# Reading a minibinder's interface, side chain by side chain

The starting design is a 91-residue minibinder aimed at the middle component of a three-component ABC system from Lactobacillus.

Target sequence: MEKWNRRPDEVKYLLNPAFCGLLIYTVVDEYIKKTKRTFPFSLSYLILPLILPDDIRNSIDRTKYFSRWVQKNSSQLISFSRVAKALVPFTNETIEFLLQSSSIDLTSKGSFDVRSNALRKNINDSELKDFMNKARQIGRWFAENNDVTSIYICLGVRP

Starting design: MSKRRKKRILRRFFRYLKYALIFFGLPDLEDLISRFSDAIESTDDDDIDDVIEKILDDLLEFLYKNNSIFKGNKFVFIITIFRRLKRIVDD

Structure prediction before any mutation:
Amino acid sequence: MEKWNRRPDEVKYLLNPAFCGLLIYTVVDEYIKKTKRTFPFSLSYLILPLILPDDIRNSIDRTKYFSRWVQKNSSQLISFSRVAKALVPFTNETIEFLLQSSSIDLTSKGSFDVRSNALRKNINDSELKDFMNKARQIGRWFAENNDVTSIYICLGVRP
Amino acid sequence: MSKRRKKRILRRFFRYLKYALIFFGLPDLEDLISRFSDAIESTDDDDIDDVIEKILDDLLEFLYKNNSIFKGNKFVFIITIFRRLKRIVDD
């Protein structure tokens, strides 16, 4: 958690449930577009720890397979399990926001569907544009990797 | 936390919040949040705590005046913003 502890200001301003909700929604929406299936609930807990830490987010690129990207960037991911655990309450709050705002629905099988929402395309803020592009890449990786357990194993996280 | 650091954090907080409001289709809150963002931008570093307290008071007043028209999503949104701002002030 060394890098996490050294970045409290960035975390504080990014732990806005609306902003984090935008990030999670974007990942879920991209996954559904690519797979034509609803988004597995447990994968939502991996989104914020992948995208909020600067060093991890800055390493996100257009590598096609998630496992290959993880292999290339294993040094940035050493603390991932601890960061993911620390972010569980914020992910829970963000999911609650998305459900209460009717942006997503929880299905009887424990997965998410999206409600139709007009995504804004004209983003002039380069940092925000980068967040959105990285969220879409995470969505594509989850869609291509096809299995929740294999994604968790890649990241060294126990389900 | 220093007053300069509080102002920097809140500037970014409101900037991304305004964008998220448009994305989630909450435009009736946009004017309120824009006024808060403008107040943060225009204040001196030394006055930031006073501005934050005014913002918190305005949020509470907005909730009281609009209680009958709030649905769950708008209410949760405002309460969550209030809690985050209060945490920033108290740090």
């Amino acid at each position: 958690m060394e890098k996490w502890n050294r970045r409290p200001d960035e975390v504080k301003y990014l732990l806005n449930p609306a902003f984090c909700g935008l990030l999670i929604y974007t990942v879920v929406d991209e996954y559904i577009k690519k797979t034509k299936r609803t988004f597995p609930f447990s994968l939502s807990y991996l989104i914020l720890p992948l995208i909020l830490p600067d060093d991890i987010r800055n390493s996100i690129d257009r590598t096609k397979y998630f496992s290959r990207w993880v292999q290339k960037n294993s040094s940035q991911l050493i603390s991932f399990s601890r960061v993911a655990k620390a972010l569980v309450p914020f992910t829970n709050e963000t999911i609650e926001f998305l459900l209460q705002s009717s942006s997503i629905d929880l299905t009887s099988k424990g997965s998410f569907d999206v409600r139709s929402n007009a995504l804004r395309k004209n983003i002039n803020d380069s940092e925000l544009k980068d967040f959105m592009n990285k969220a879409r890449q995470i969505g594509r990786w989850f869609a291509e990797n096809n299995d929740v357990t294999s994604i968790y194993i890649c990241l060294g996280v126990r389900p | 936390m220093s007053k300069r650091r509080k102002k920097r954090i809140l500037r970014r907080f409101f900037r991304y919040l305004k964008y998220a409001l448009i994305f989630f289709g909450l435009p009736d809150l946009e004017d309120l949040i824009s006024r808060f963002s403008d107040a943060i931008e225009s204040t001196d570093d030394d006055d930031i705590d006073d501005v934050i307290e005014k913002i918190l008071d305005d949020l509470l007043e907005f909730l009281y005046k609009n209680n009958s028209i709030f649905k769950g999503n708008k209410f949760v949104f405002i309460i969550t913003i209030f809690r985050r701002l209060k945490r920033i002030v108290d740090d």

The binder rests on helices 1 and 4. Helix 1 sets aromatic rings against a largely nonpolar surface around target Ala18, Leu22 and Leu128, with arginines reaching nearby acids. Helix 4 lies along target Pro17 and Glu93. All structures and binding outcomes here come from computer models, not measurements.

Each variant is built on and compared with the reference, the best design so far.

## 1. Binder positions 13 and 19

Phe13 touches target Asn16, and Tyr19 lies against target Ile123 and Leu128. What follows from changing phenylalanine 13 to isoleucine and tyrosine 19 to methionine?

Predicted binding is weaker, and the model cannot place the binder reliably. Both replacements are hydrophobic, so ring shape may matter at one or both sites.

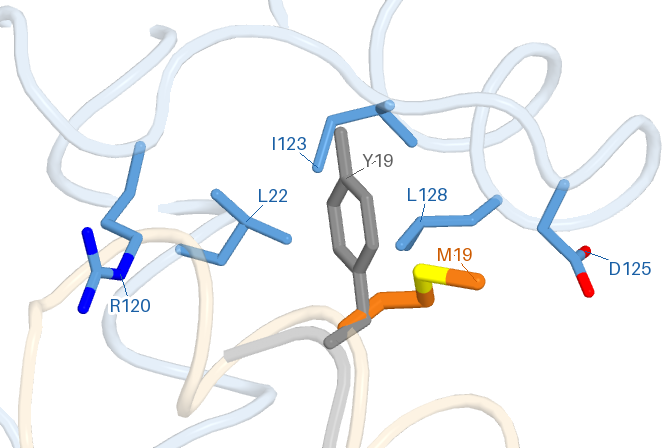
Tyrosine 19 to methionine near target Leu22, Ile123 and Leu128, with the old side chain gray, the new one orange and target residues blue. The close-ups each come from a single predicted structure, whose polar contacts are dashed; the description keeps to bonds found in a majority of the models.

## 2. Binder positions 5 and 23

Arg5 pairs with target Asp9, while Phe23 rests on target Leu22, Tyr25 and Leu119. How does the design take arginine 5 to lysine and phenylalanine 23 to aspartate?

Computed binding goes down, with no dependable pose. Lysine keeps its site positive, so the likelier cost is aspartate's charge among nonpolar neighbors.

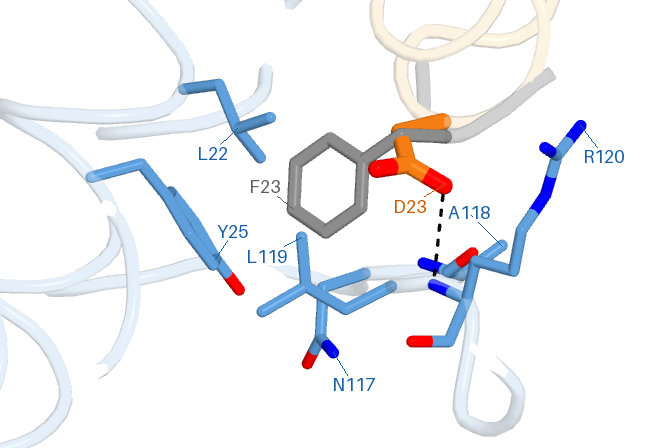
Phenylalanine 23 to aspartate beside target Leu22, Tyr25 and Leu119.

## 3. Binder positions 17 and 23

Leu17 grazes target Asn16 and Ala18, and Phe23 keeps the same partners. What about leucine 17 to asparagine with phenylalanine 23 to tyrosine?

The predicted effect is negative. Both changes add polarity, but the binder's placement is too uncertain to show which matters.

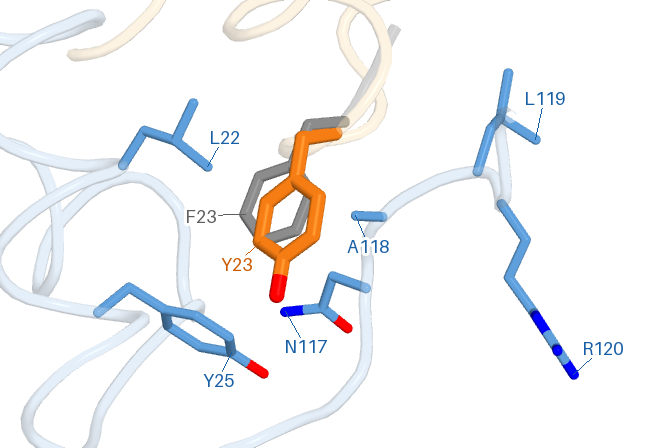
Phenylalanine 23 to tyrosine beside target Leu22, Tyr25 and Leu119.

## 4. Binder positions 22 and 84

Ile22 touches target Arg120. Arg84 pairs with target Glu93 and hydrogen-bonds to the target's Leu15 backbone. What comes of isoleucine 22 to alanine and arginine 84 to phenylalanine?

Predicted binding is stronger, making this the reference. Ala22 meets target Lys121, Phe84 settles against target Trp4 and Tyr13, and binder Arg87 also reaches that tryptophan. Aromatic packing may outweigh the lost polar bonds, which compete with water.

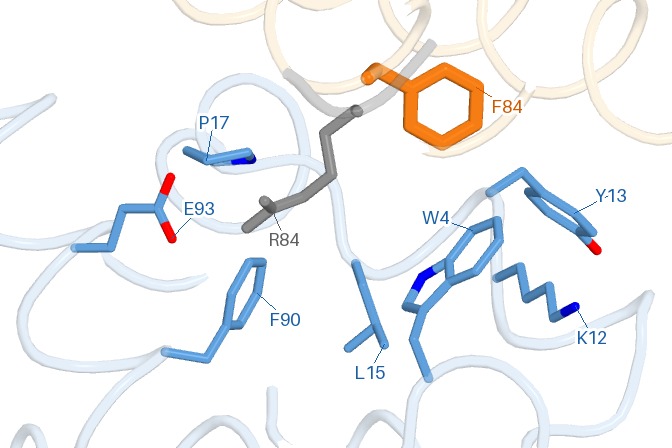
Arginine 84 to phenylalanine among target Trp4, Tyr13, Leu15 and Glu93.

## 5. Binder positions 24 and 77

Phe24 and Phe77 both contact target Phe97, and the latter also touches target Ala18. Where do phenylalanine 24 to glutamine and phenylalanine 77 to lysine lead?

Computed binding drops sharply, and no convincing pose emerges. Polar replacements probably leave this greasy patch poorly covered.

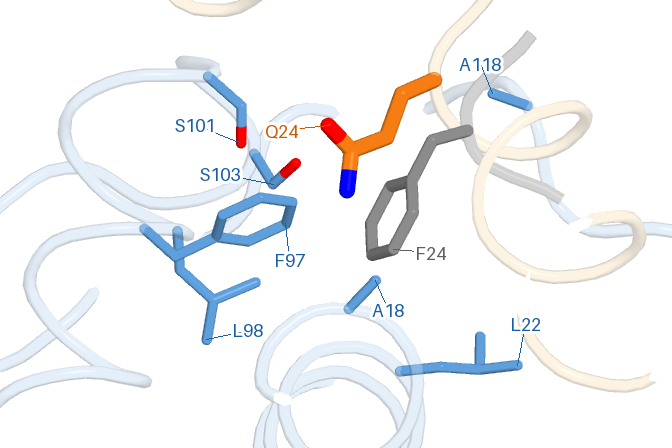
Phenylalanine 24 to glutamine near target Ala18, Leu22 and Phe97.

## 6. Binder positions 13 and 87

Phe13 leans on target Asn16, while Arg87 touches target Trp4 and pairs with target Glu93. What do phenylalanine 13 to tyrosine and arginine 87 to methionine do?

Predicted binding is much stronger, and the variant becomes the reference. Binder Tyr13 hydrogen-bonds to target Asn16, and Met87 lies against target Lys12 and Tyr13. The pose shifts, giving up contacts with target Asp9 and bringing binder Tyr19 onto target Leu22 and Lys121. Either change, or the new seating, could account for the gain.

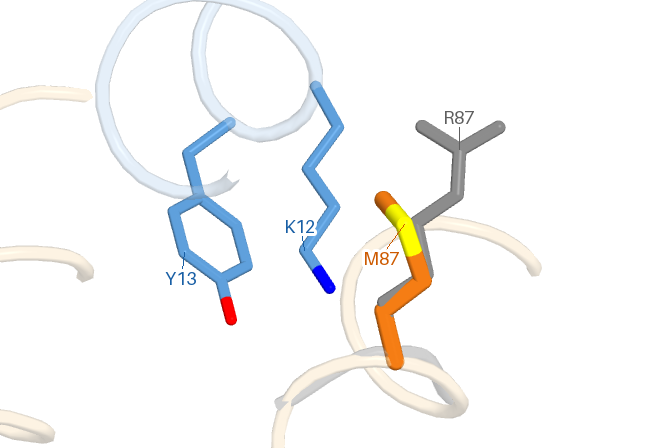
Arginine 87 to methionine beside target Lys12 and Tyr13, with the old binder overlaid on the new pose.

## 7. Binder positions 8 and 23

Arg8 has no lasting partner on the target, whereas Phe23 contacts target Leu22, Tyr25 and Asn117. How do arginine 8 to valine and phenylalanine 23 to leucine fare?

The pair is expected to reduce affinity greatly. Leu23 touches target Leu22 and Ala118 but misses Tyr25, and binder Tyr19 loses its recent contacts. Val8 makes no steady contact, though valine's low helix propensity might contribute.

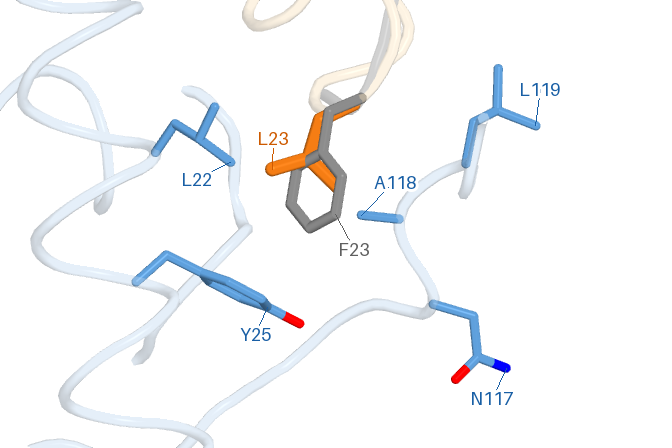
Phenylalanine 23 to leucine near target Leu22, Tyr25 and Ala118.

## 8. Binder positions 16 and 17

Tyr16 lies among target Leu14, Phe19, Leu128 and Phe131 and hydrogen-bonds to target Glu127. Leu17 touches target Asn16. What happens with tyrosine 16 to arginine and leucine 17 to glycine?

Computed binding goes up, so both changes are kept. Arg16 retains much of the packing, forms a salt bridge with target Glu127 and hydrogen-bonds to the target's Tyr13 backbone. Its long stem and charged tip seem suited to this mixed site. Gly17 may make room for binder Tyr13, whose hydrogen bond moves to the target's Leu15 backbone.

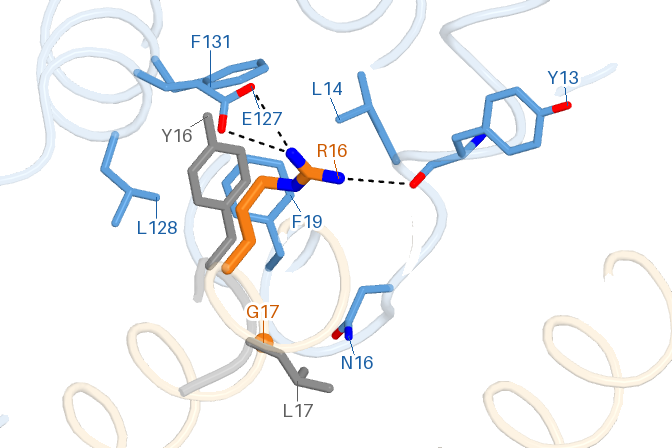
Tyrosine 16 to arginine and leucine 17 to glycine near target Leu14, Asn16, Phe19 and Glu127.

## 9. Binder positions 15 and 23

Arg15 pairs with target Asp125, and Phe23 contacts target Leu22, Tyr25, Ala118 and Arg120. What is the effect of arginine 15 to lysine and phenylalanine 23 to glutamine?

Predicted binding is about the same, and the reference stays. Lys15 preserves the salt bridge, while Gln23 rests on target Leu22 and Leu119. A ring at position 23 is apparently dispensable in this setting.

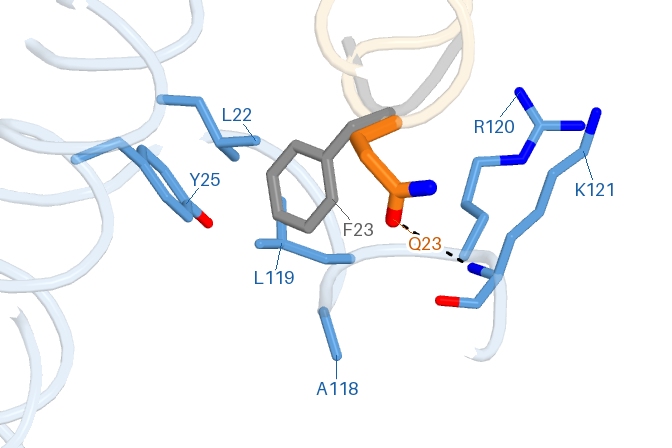
Phenylalanine 23 to glutamine near target Leu22, Tyr25 and Leu119.

## 10. Binder positions 77, 80 and 91

Phe77 touches target Ala18 and Phe97, Thr80 sits on target Pro17, and Asp91 brushes target Tyr13. How do phenylalanine 77 to valine, threonine 80 to serine and aspartate 91 to glycine play out?

The predicted effect is negative. Val77 keeps only target Phe97, and Gly91 has no steady partner. Ser80 gains a hydrogen bond to the target's Leu15 backbone, but binder Tyr13 loses its own. Smaller side chains probably fill this surface less well.

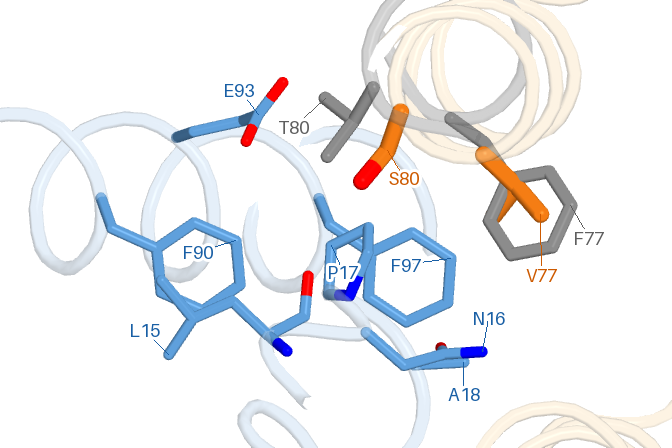
Threonine 80 to serine and phenylalanine 77 to valine near target Leu15, Pro17, Ala18 and Phe97.

## 11. Binder positions 15 and 22

Arg15 pairs with target Asp125, and Ala22 only skims target Leu119 and Lys121. What results from arginine 15 to asparagine and alanine 22 to glutamate?

Computed binding holds roughly level, and neither change is kept. Asn15 gives up its salt bridge while Glu22 forms one with target Lys121. The two may cancel, or both may count for little.

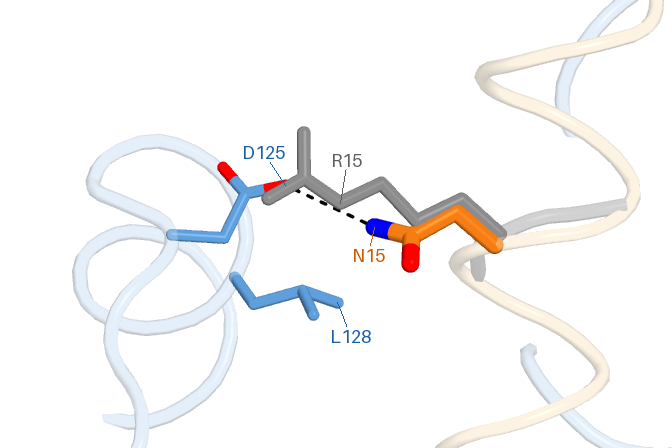
Arginine 15 to asparagine near target Asp125 and Leu128.

## 12. Binder positions 9 and 19

Ile9 touches target Tyr13, and Tyr19 sits among target Leu22, Ile123 and Leu128. How does the interface respond to isoleucine 9 to phenylalanine and tyrosine 19 to arginine?

Predicted binding is far weaker. Phe9 keeps the same partner, but Arg19 turns to target Asp125, and binder Arg12 loses its bridge to target Glu127. The new ion pair probably cannot repay the abandoned hydrophobic packing.

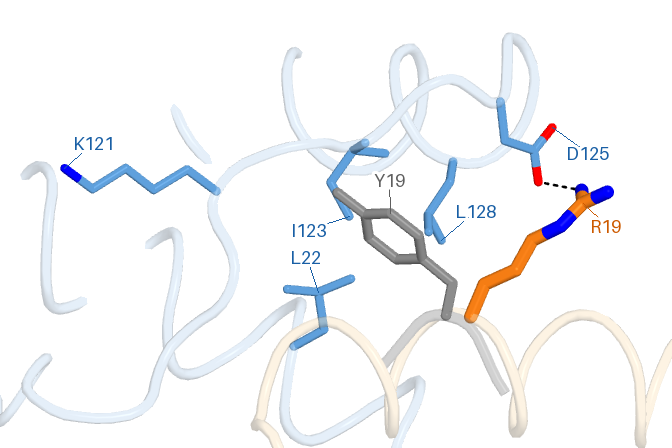
Tyrosine 19 to arginine among target Leu22, Ile123, Asp125 and Leu128.

## 13. Binder positions 5, 19 and 80

Arg5 now just grazes target Tyr13, Tyr19 occupies the same cluster, and Thr80 touches target Pro17. What about arginine 5 to serine, tyrosine 19 to phenylalanine and threonine 80 to valine?

Together they are expected to enhance affinity, and they enter the reference. Ser5 has no steady contact. Phe19 keeps the cluster and adds target Lys121, while Val80 extends to target Phe90 and Glu93. Shedding hydroxyls plausibly suits these largely nonpolar sites.

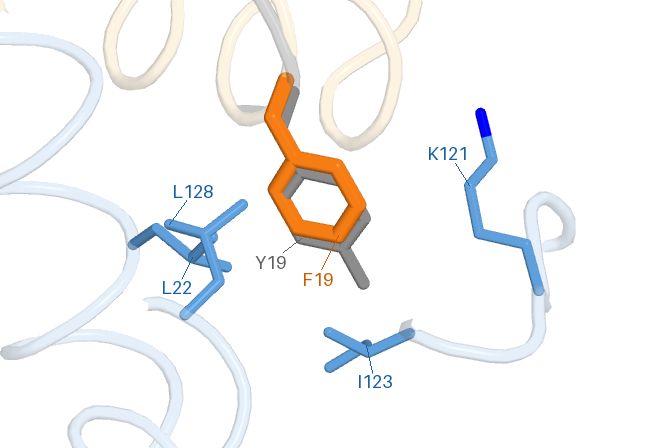
Tyrosine 19 to phenylalanine among target Leu22, Lys121, Ile123 and Leu128.

## 14. Binder positions 13 and 15

Binder Tyr13 hydrogen-bonds to the target's Leu15 backbone, and Arg15 now bridges target Asp125 and Glu127. What follows from tyrosine 13 to phenylalanine and arginine 15 to lysine?

Computed binding falls steeply. Phe13 stays on target Asn16 but loses Leu15, Lys15 holds only target Asp125, and helix 4 sheds some packing. Lysine was tolerated in variant 9, which points toward the missing hydroxyl without isolating it.

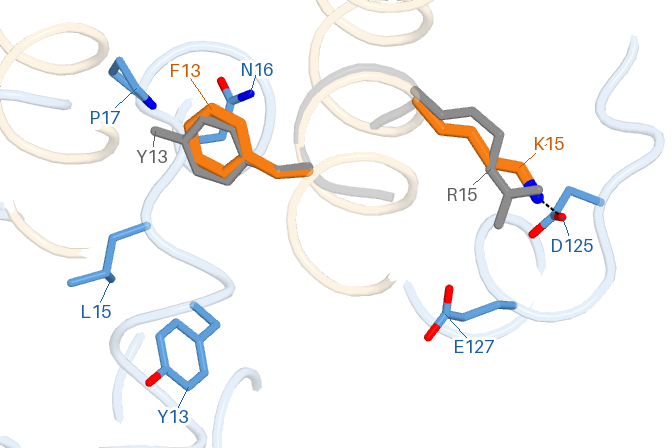
Tyrosine 13 to phenylalanine and arginine 15 to lysine near target Leu15, Asn16, Asp125 and Glu127.

## 15. Binder positions 23, 27 and 76

Phe23 contacts target Leu22, Tyr25 and Asn117, Pro27 has no regular partner, and Val76 touches target Glu93, Glu96 and Phe97. How do phenylalanine 23 to glutamine, proline 27 to glutamine and valine 76 to proline turn out?

The predicted effect is strongly negative. Gln23 shifts toward target Leu119 and Arg120, Gln27 stays unengaged, and Pro76 meets target Phe97 and Gln100. Binder Tyr13 loses its bond to target Leu15. Since Gln23 was tolerated earlier, proline disturbing helix 4 is a plausible cause.

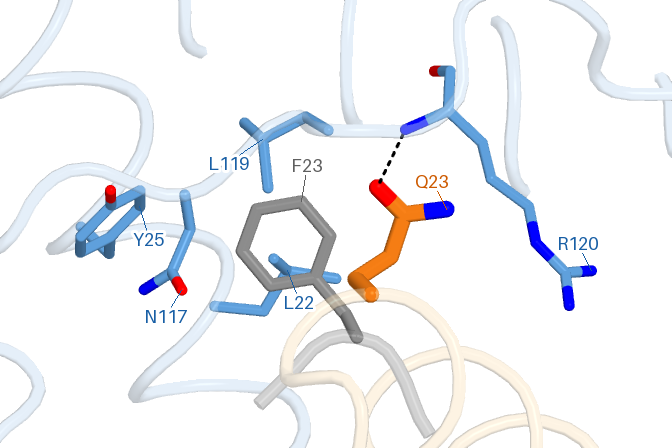
Phenylalanine 23 to glutamine near target Leu22, Tyr25, Leu119 and Arg120.

## What this target wants

The best design is variant 13, which carries the changes from variants 4, 6 and 8 and has far stronger predicted binding than the start.

Final design: MSKRSKKRILRRYFRRGKFALAFFGLPDLEDLISRFSDAIESTDDDDIDDVIEKILDDLLEFLYKNNSIFKGNKFVFIIVIFRFLKMIVDD

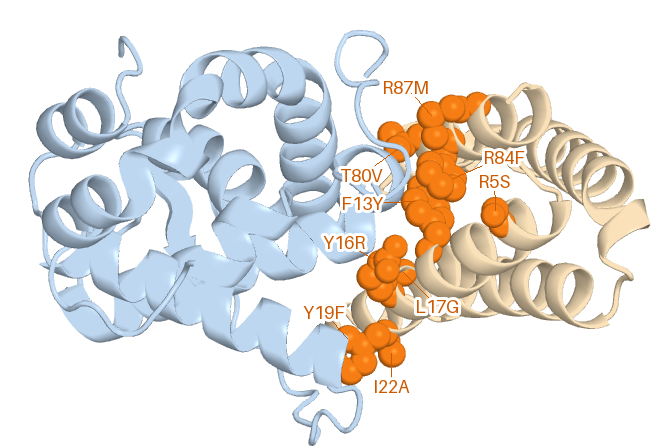
The final complex, with the target pale blue, the binder pale orange and side chains that differ from the start as orange spheres.

The predictions favor a hydrophobic center, with binder Phe19 against target Leu22, Ile123 and Leu128, binder Phe24 and Phe77 around target Phe97, and binder Val80 on target Pro17. Nonpolar Phe84 and Met87 suit the patch at target Tyr13. Phenylalanine is the safest choice at binder position 23, though glutamine can be tolerated.

Polar groups are favored where they have a partner: binder Tyr13 at the target's Leu15 backbone, and binder arginines 12, 15 and 16 at the acidic patch of target Asp125 and Glu127, with position 15 open to some variation.

Because the changes came in groups, these single-site preferences are inferences. The predictions argue against charges at binder positions 19, 23 and 77, a polar residue at 24, smaller side chains at 77 and 80, and proline at 76.